# Changing an antibody Fv against Late endosomal/lysosomal adaptor and MAPK and MTOR activator 5

The target was Late endosomal/lysosomal adaptor and MAPK and MTOR activator 5, from Mollusca.

Target sequence: MERQLEKHLEETCRVPGISGALCADNNGLCLAARGCKPELAGHVASIAQQASQLHPNASTTPVICIESEGGSVLIKSENDVTMAMFKTPL

Starting Fv, with the heavy chain (HC) and light chain (LC) each numbered sequentially: VH: EVQLVQSGAEVKKPGSSVKVSCKASGGNFRDYIISWVRQAPGQGLEWMGAILASDGTTNYAQKFQGRVTITADESTSTAYMELSSLRSEDTAVYYCARLSFAGFTLDYWGQGTLVTVSS VL: NFMLTQPHSVSESPGKTVTISCTRSSGDISDYLVQWYQQRPGSAPTTVIYEGYRRPSGVPDRFSGSIDSSSNSASLTISGLKTEDEADYYCQSYEGSRVNLVFGGGTKLTVL

In silico complex, binder last:
Amino acid sequence: MERQLEKHLEETCRVPGISGALCADNNGLCLAARGCKPELAGHVASIAQQASQLHPNASTTPVICIESEGGSVLIKSENDVTMAMFKTPL
Amino acid sequence: EVQLVQSGAEVKKPGSSVKVSCKASGGNFRDYIISWVRQAPGQGLEWMGAILASDGTTNYAQKFQGRVTITADESTSTAYMELSSLRSEDTAVYYCARLSFAGFTLDYWGQGTLVTVSS
Amino acid sequence: NFMLTQPHSVSESPGKTVTISCTRSSGDISDYLVQWYQQRPGSAPTTVIYEGYRRPSGVPDRFSGSIDSSSNSASLTISGLKTEDEADYYCQSYEGSRVNLVFGGGTKLTVL
């Protein structure tokens, strides 16, 4: 499981500009992380959970984009897993 | 397997410029981030800057800003580093290396190019 | 701007264990990832540890990496020292909102 997830994250991070990725479960446990701290998993899961409350009857979970001067974070939940992708400018 | 092959050693006079090439093979070059690192004789490693091959975006270490130019040519899968206004303290081995996603690791290194600056 | 400080040299006997430190001058080292490179004389560096603790394929498990937040340092530990481990070792990390790589000053490991 964990080894297959890390392989999947490696493939995702072959997209140019993606500097890190992680997966968290519904409890904020880090399932896999590459290029970023596993400790971010709790924050990622919590952000996704709070964002879903903005549209409680939506049929799909939101895609969350946090943009800052230092890069961006893209967060989405699917199938009881929350995925985050981190982009760092060169 | 990814390989980086650099151009041969150069001897330069102070005040001139040098352009070192780094040819990549074994993958999709447009996805590469190529860094340049130098090492003066008996000294440590010093990061100079990097380029994303797909769009030519560069980032240079502050020390080399204004003297270094890093370029990439997708058609030949080759990156270049040009250092201008050479001084004797620029005598070093110059390496290209691929910057991997995995934690900003330099995972494949070229063989190095010795540049000697002497009068 | 920050620096990574390493001891200039370390030495130890074959079969023993050595630890090489890498101390970050500013910023919390645990917020960044640390790589370790081995460089034998006349050769390009090669990666022995990346992302703080991971080993590339082919690097023996007697090489390990760790982070100590209380001292703001990373460590490379080599157990079961062999004469082939004699080399220069560099730590590397990064800073800021853009990619900016910084190397430690390097540590010469002598295996006596």
């Amino acid at each position: 499981m964990e080894r297959q997830l890390e392989k999947h994250l490696e493939e995702t991070c072959r997209v140019p500009g993606i500097s890190g990725a992680l997966c968290a479960d519904n409890n904020g446990l880090c399932l896999a992380a590459r290029g970023c701290k596993p400790e971010l998993a709790g924050h990622v899961a919590s952000i996704a959970q709070q964002a879903s409350q903005l549209h409680p009857n939506a049929s799909t979970t939101p895609v969350i984009c946090i943009e800052s001067e230092g890069g961006s974070v893209l967060i989405k939940s699917e199938n009881d897993v929350t995925m985050a992708m981190f982009k760092t400018p060169l | 397997e990814v390989q980086l092959v650099q151009s041969g050693a150069e001897v330069k006079k102070p005040g001139s410029s040098v352009k070192v090439s780094c040819k990549a093979s074994g993958g999709n070059f447009r996805d590469y981030i190529i860094s340049w690192v130098r090492q003066a004789p008996g000294q440590g490693l010093e990061w100079m800057g990097a380029i994303l091959a797909s769009d030519g975006t560069t980032n240079y270490a502050q020390k080399f800003q204004g003297r270094v130019t890093i370029t990439a040519d997708e058609s030949t899968s080759t990156a270049y580093m040009e250092l201008s206004s050479l001084r004797s303290e620029d005598t070093a081995v110059y390496y290209c290396a691929r910057l991997s996603f995995a934690g900003f690791t330099l995972d494949y290194w070229g063989q190095g190019t010795l540049v000697t600056v002497s009068s | 701007n920050f620096m990574l400080t390493q001891p200039h040299s370390v030495s130890e006997s074959p079969g023993k264990t050595v630890t090489i430190s890498c101390t970050r001058s500013s910023g919390d080292i645990s917020d960044y990832l640390v790589q370790w490179y081995q460089q034998r004389p006349g050769s390009a560096p090669t990666t022995v540890i990346y992302e703080g603790y991971r080993r590339p394929s082919g690097v023996p498990d007697r090489f390990s990496g760790s982070i100590d937040s209380s001292s703001n340092s990373a460590s490379l530990t080599i157990s079961g020292l062999k004469t082939e481990d004699e080399a220069d070792y560099y730590c590397q990390s990064y800073e800021g909102s853009r990619v900016n790589l910084v190397f430690g000053g390097g540590t010469k490991l002598t295996v006596l």

Every structure here was predicted, and each binding outcome was computed from the modelled interface rather than measured.

## LC R to Y at position 98

LC R98, in CDR-L3, hydrogen-bonded to the backbone of target L90 and was changed to tyrosine. The variant ranked lower than the starting design, which remained the parent sequence. No reliable pose emerged, but a rigid, neutral ring may have been a poor substitute for arginine's flexible, positive side chain.

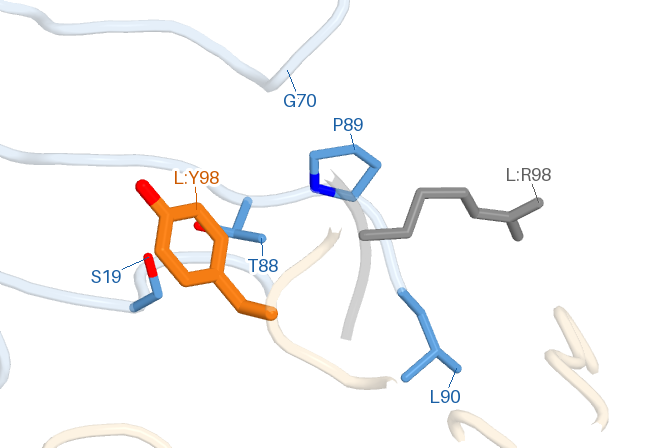
LC R to Y at position 98, overlaid on the parent pose near target S19, G70, T88, P89 and L90, with the old side chain gray, the new one orange and target residues blue. These views use one predicted model apiece and draw its polar contacts as dashes; the discussion ignores those that don't recur across predictions.

## HC G to N at position 103

Asparagine replaced HC G103, a CDR-H3 residue that only grazed target G35. The modelled interface deteriorated sharply, and the change was dropped. The Fv could not be placed with confidence. Possibly there was no room for a side chain, or the loop needed glycine's backbone flexibility.

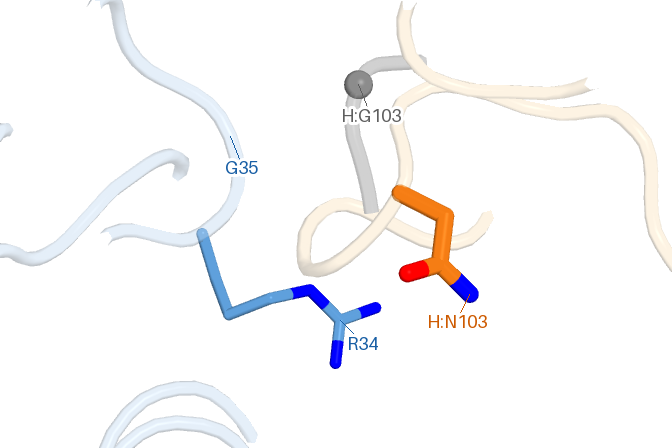
HC G to N at position 103, overlaid on the parent pose beside target R34 and G35.

## LC S to N at position 97

LC S97, in CDR-L3, brushed target G70, T88 and P89 before it was changed to asparagine. Predicted binding was about the same, so serine stayed. Asparagine still skimmed target G70 and P89, while HC L52 gained contact with target P16. With such light contacts, either small polar residue apparently served.

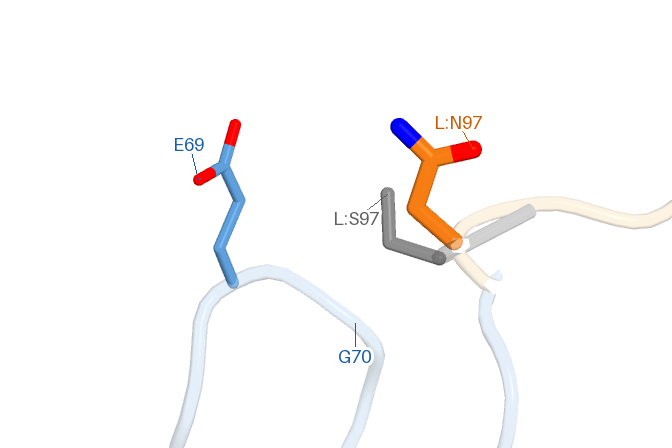
LC S to N at position 97, with target E69 and G70.

## HC L to V at position 99 and F to S at position 101

Two CDR-H3 residues changed together. HC L99, which had no consistent target contact, became valine, and HC F101, which lay against target I18 and S19, became serine. This was a far poorer predicted binder, and neither change was kept. Its pose was uncertain. Losing the ring could have left a gap, but the valine might also have disturbed the loop.

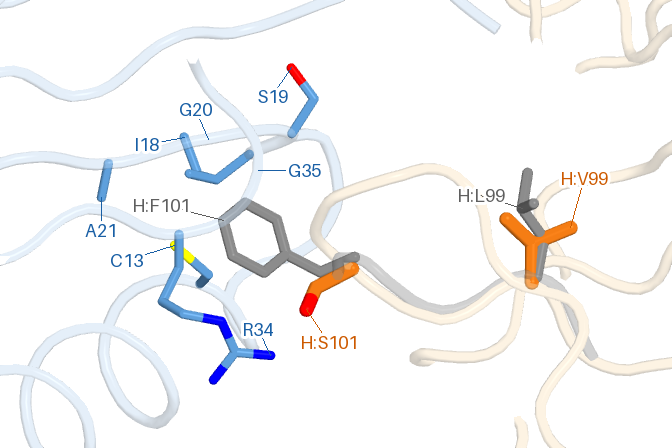
HC L to V at position 99 and F to S at position 101, overlaid on the parent pose near target C13, I18, S19, R34 and G35.

## HC A to V at position 102 and LC Y to A at position 50

HC A102 in CDR-H3 and LC Y50 in the framework, both in faint contact with target R34, became valine and alanine respectively. The variant ranked far lower and was discarded. No dependable binding mode was found. Crowding by valine and lost support from tyrosine were both plausible, and the pair could not separate them.

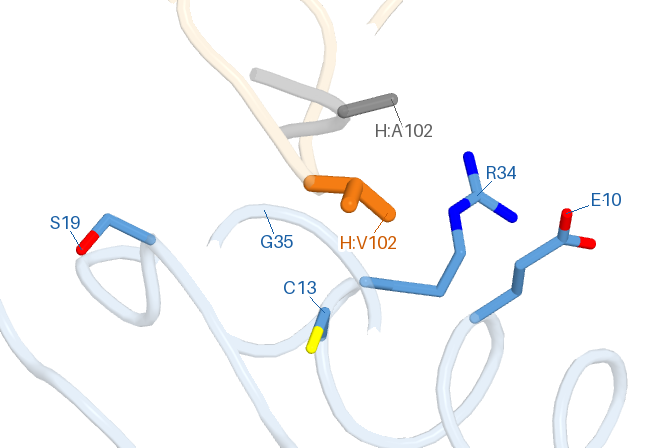
HC A to V at position 102, overlaid on the parent pose among target E10, C13, S19, R34 and G35.

## LC E to W at position 51

Tryptophan replaced LC E51 in CDR-L2, which rested against target R34, formed a salt bridge with it and hydrogen-bonded to the backbone of target G35. The change was predicted to weaken binding greatly, so glutamate stayed. The model gave no trustworthy pose, but tryptophan could not supply the negative charge and may also have been too bulky.

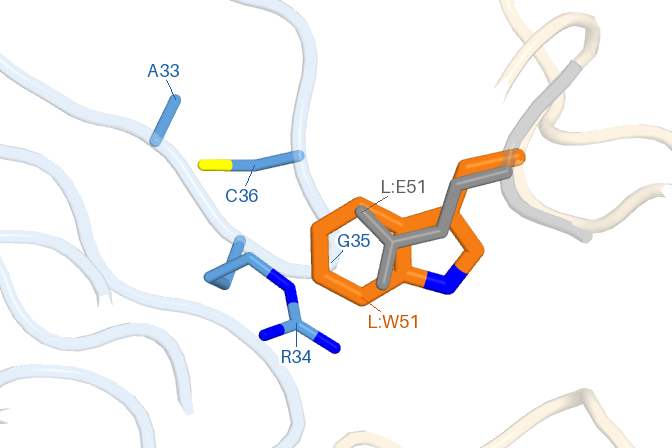
LC E to W at position 51, overlaid on the parent pose by target A33, R34, G35 and C36.

## HC N to L at position 59

HC N59, in CDR-H2, sat against target L90 and was changed to leucine. The result was a much poorer predicted binder and was set aside. Its placement was unreliable, and the contacts did not explain the loss, since leucine would ordinarily suit a hydrophobic neighbor.

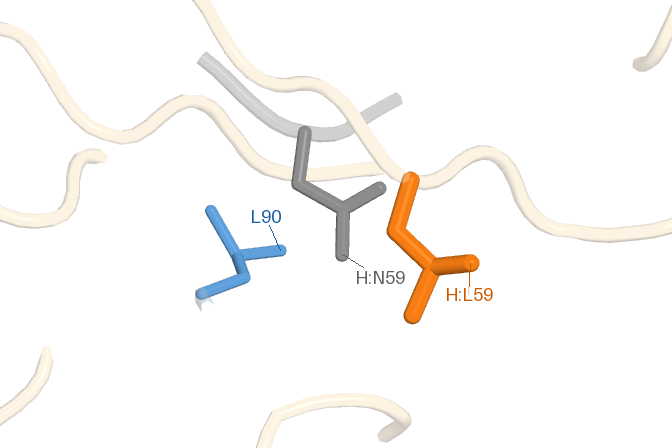
HC N to L at position 59, beside target L90.

## LC D to A at position 31

LC D31, in CDR-L1, formed a salt bridge with target K37 and was changed to alanine. The ranking hardly moved, and the parent sequence was retained. Alanine only grazed target K37, while HC L52 picked up contact with target P16. The bridge was probably worth little, as is common for charge pairs exposed to water.

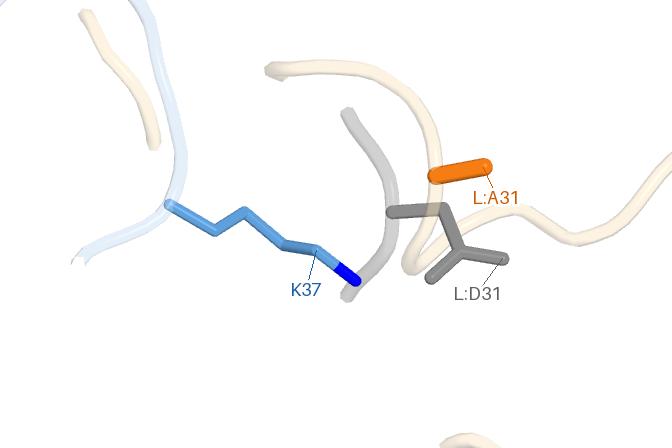
LC D to A at position 31, beside target K37.

## LC G to D at position 52

Aspartate replaced LC G52, a CDR-L2 residue with no lasting target contact. The modelled interface improved, and this variant became the parent sequence.

LC D52 took over the salt bridge to target K37 from LC D31. That lysine also gained a backbone hydrogen bond with LC Y32 and packing against LC L33. An acid at position 52 seemed to hold it where several LC residues could engage it at once.

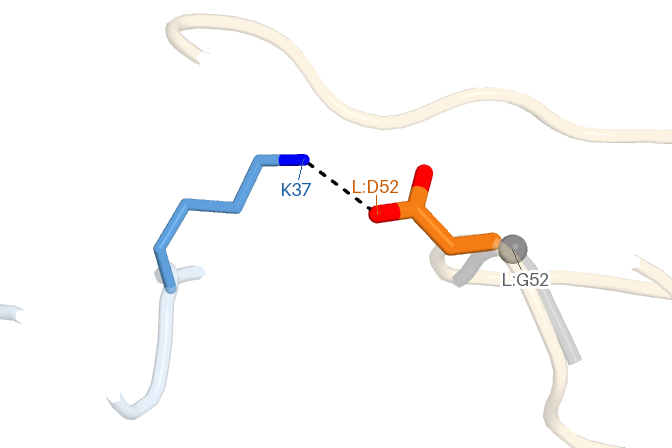
LC G to D at position 52, with target K37.

## LC E to N at position 51

LC E51, still paired with target R34 and bonded to the backbone of target G35, was changed to asparagine. The variant was predicted to bind far more weakly and was not kept. Its pose was unresolved. Because a small polar residue had now fared as badly as tryptophan, the likelier problem in both cases was the loss of glutamate's charge and geometry.

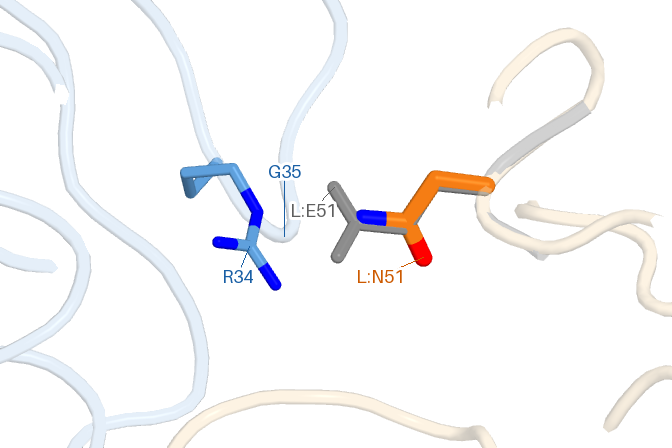
LC E to N at position 51, overlaid on the parent pose near target R34 and G35.

## LC L to T at position 33 and R to D at position 98

LC L33, which lay against target G35 and K37, became threonine, while LC R98, bonded to the backbone of target L90, became aspartate. The modelled interface deteriorated severely, and both changes were dropped. No convincing pose remained. Reduced hydrophobic packing, the charge reversal or both could have been responsible.

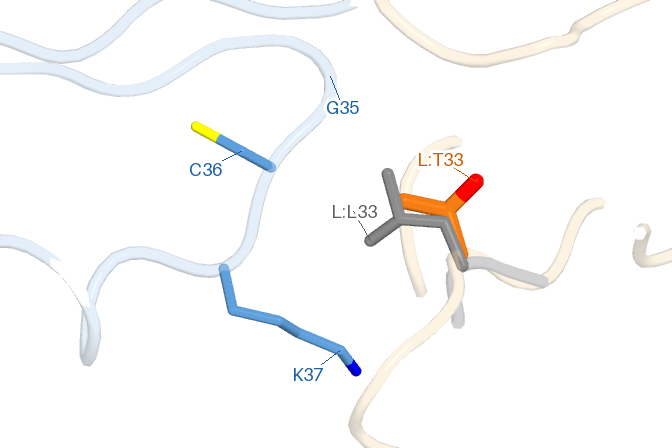
LC L to T at position 33, overlaid on the parent pose by target G35, C36 and K37.

## LC R to K at position 98

Lysine replaced LC R98, the hydrogen-bond partner of the target L90 backbone. This variant ranked about level with the parent sequence, which kept its arginine. Lysine leaned against target L90 without that bond, and LC S97 gained contact with target E69. Taken with the tyrosine result, this suggested that a long, positive side chain mattered more than the particular hydrogen bond.

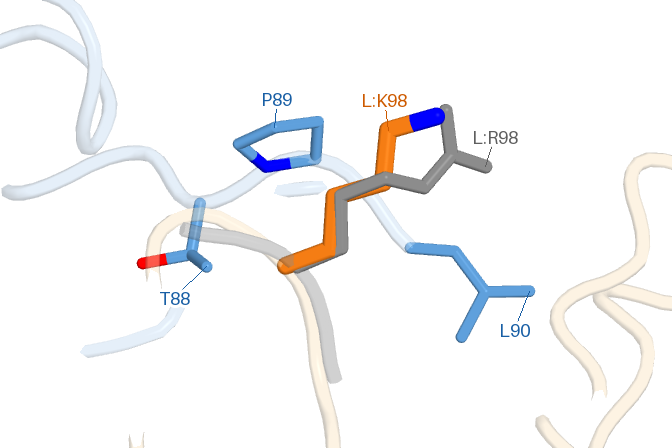
LC R to K at position 98, with target T88, P89 and L90.

## LC D to N at position 52

LC D52, salt-bridged to target K37, was changed to asparagine. The change was predicted to weaken binding, so aspartate stayed.

Asparagine made no stable target contact. Target K37 returned to LC D31 and lost its interactions with LC Y32 and L33. Since aspartate and asparagine are nearly the same size, the negative charge was probably what had organized those contacts.

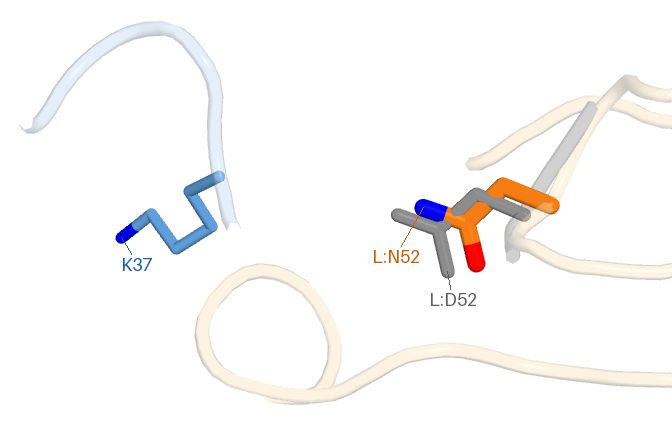
LC D to N at position 52, with target K37.

## HC S to F at position 100 and LC D to E at position 31

HC S100, in CDR-H3, had no regular target contact and became phenylalanine. LC D31, by now only brushing target K37, became glutamate. The variant was a better predicted binder, and both changes entered the parent sequence.

HC F100 settled against target E10 in a helix, whereas LC E31 still only brushed target K37. The contacts pointed to extra surface covered by the ring, although this variant alone could not assign the credit.

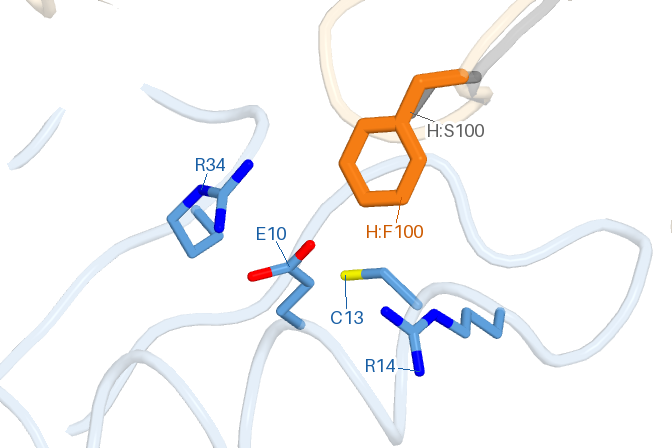
HC S to F at position 100, among target E10, C13, R14 and R34.

## HC D to N at position 31

Asparagine replaced HC D31 in CDR-H1, which had touched target P16 in the starting design but no longer did so consistently. Predicted binding was essentially unchanged, and aspartate was retained. Asparagine made only glancing contact with target P16, so charge seemed unimportant here.

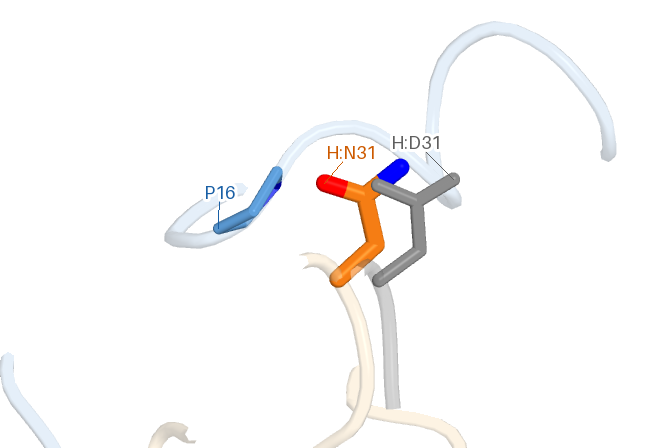
HC D to N at position 31, near target P16.

## LC S to G at position 30

LC S30, a CDR-L1 residue just within reach of target K37, was changed to glycine. The modelled interface held steady, and the change was not carried forward. Glycine kept the same marginal contact, suggesting that the serine hydroxyl had added little.

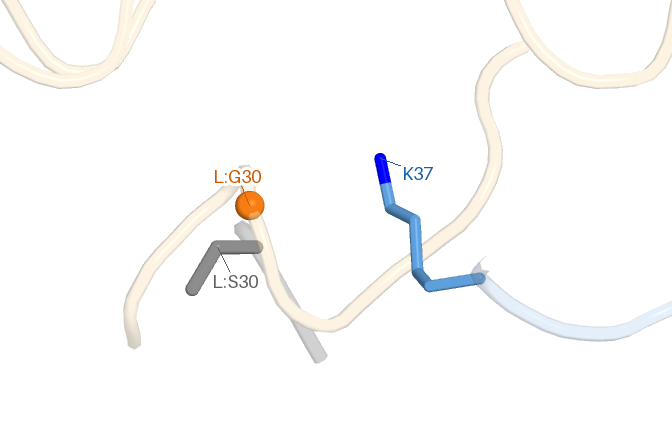
LC S to G at position 30, near target K37.

## LC E to D at position 31

LC E31, in light contact with target K37, was changed back to aspartate. The variant ranked about the same, so glutamate remained. Aspartate touched the lysine just as lightly. This reversal separated the earlier pair of changes and indicated that HC F100 had supplied the predicted gain.

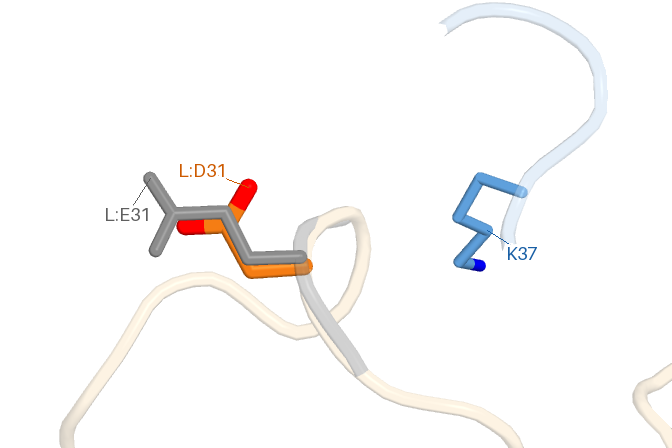
LC E to D at position 31, near target K37.

## HC F to Q at position 101

HC F101, whose ring now contacted target G17, I18, S19, T88 and L90, was changed to glutamine. The variant was predicted to bind more tightly and became the parent sequence.

HC Q101 hydrogen-bonded to the backbones of target C13, V15, G17 and I18 and nestled against target P16, G17 and I18. HC F100 gained contact with target C13 and R14, and HC I33 replaced HC T57 against target L90. A backbone-to-backbone hydrogen bond between HC G103 and target S19 was lost.

Glutamine's amide can both donate and accept hydrogen bonds, which probably suited the exposed backbone where the target helix gave way to a loop. Phenylalanine could only cover that surface. Serine may have been too short to reach it, though it was tried only alongside another change.

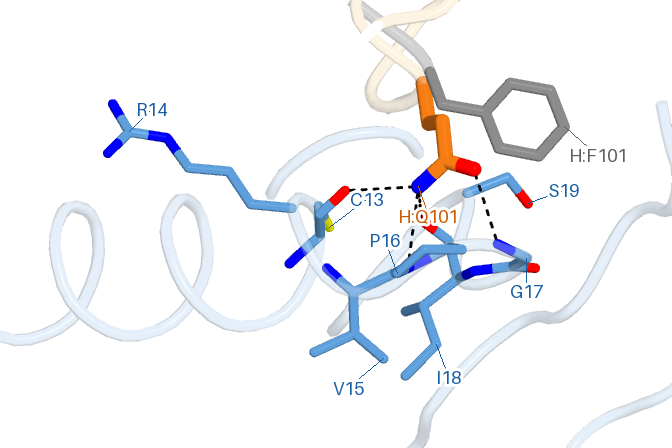
HC F to Q at position 101, with target residues C13 through S19.

## The resulting design and what the target favored

The best design overall combined four changes: HC S to F at position 100, HC F to Q at position 101, LC D to E at position 31 and LC G to D at position 52. It ranked far higher than the start, and its interface was predicted with confidence.

Final sequence: VH: EVQLVQSGAEVKKPGSSVKVSCKASGGNFRDYIISWVRQAPGQGLEWMGAILASDGTTNYAQKFQGRVTITADESTSTAYMELSSLRSEDTAVYYCARLFQAGFTLDYWGQGTLVTVSS VL: NFMLTQPHSVSESPGKTVTISCTRSSGDISEYLVQWYQQRPGSAPTTVIYEDYRRPSGVPDRFSGSIDSSSNSASLTISGLKTEDEADYYCQSYEGSRVNLVFGGGTKLTVL

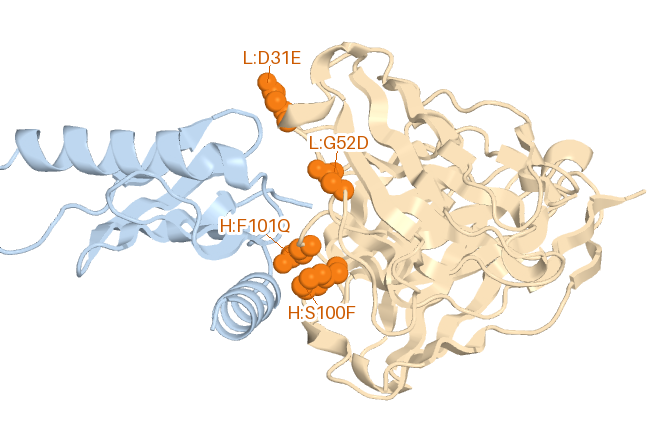
The whole final complex, with the target pale blue, the binder pale orange and the side chains that differ from the start as orange spheres.

In CDR-H3, the predictions favored an aromatic ring at HC 100 against target E10, C13 and R14, followed by glutamine at HC 101 to bond with the backbone between target C13 and I18. Small residues were retained at HC 102 and 103. HC F104 covered target S19 and T88, but was never varied.

On the LC, they favored two adjacent acids, E51 for target R34 and D52 for target K37, with LC Y32 and L33 supporting the lysine. LC R54, also never varied, paired with target E6. Around target L90, the preferred arrangement included HC I33, HC N59 and a long, positive residue at LC 98. The changes tried at HC 31 and LC 30, 31 and 97 made little difference.

The predictions argued against neutralizing LC 51 or 52, and against asparagine at HC 103, leucine at HC 59 or tyrosine at LC 98. The paired changes at HC 99 and 101, HC 102 and LC 50, and LC 33 and 98 were also strongly disfavored, although no single member of those pairs could be blamed.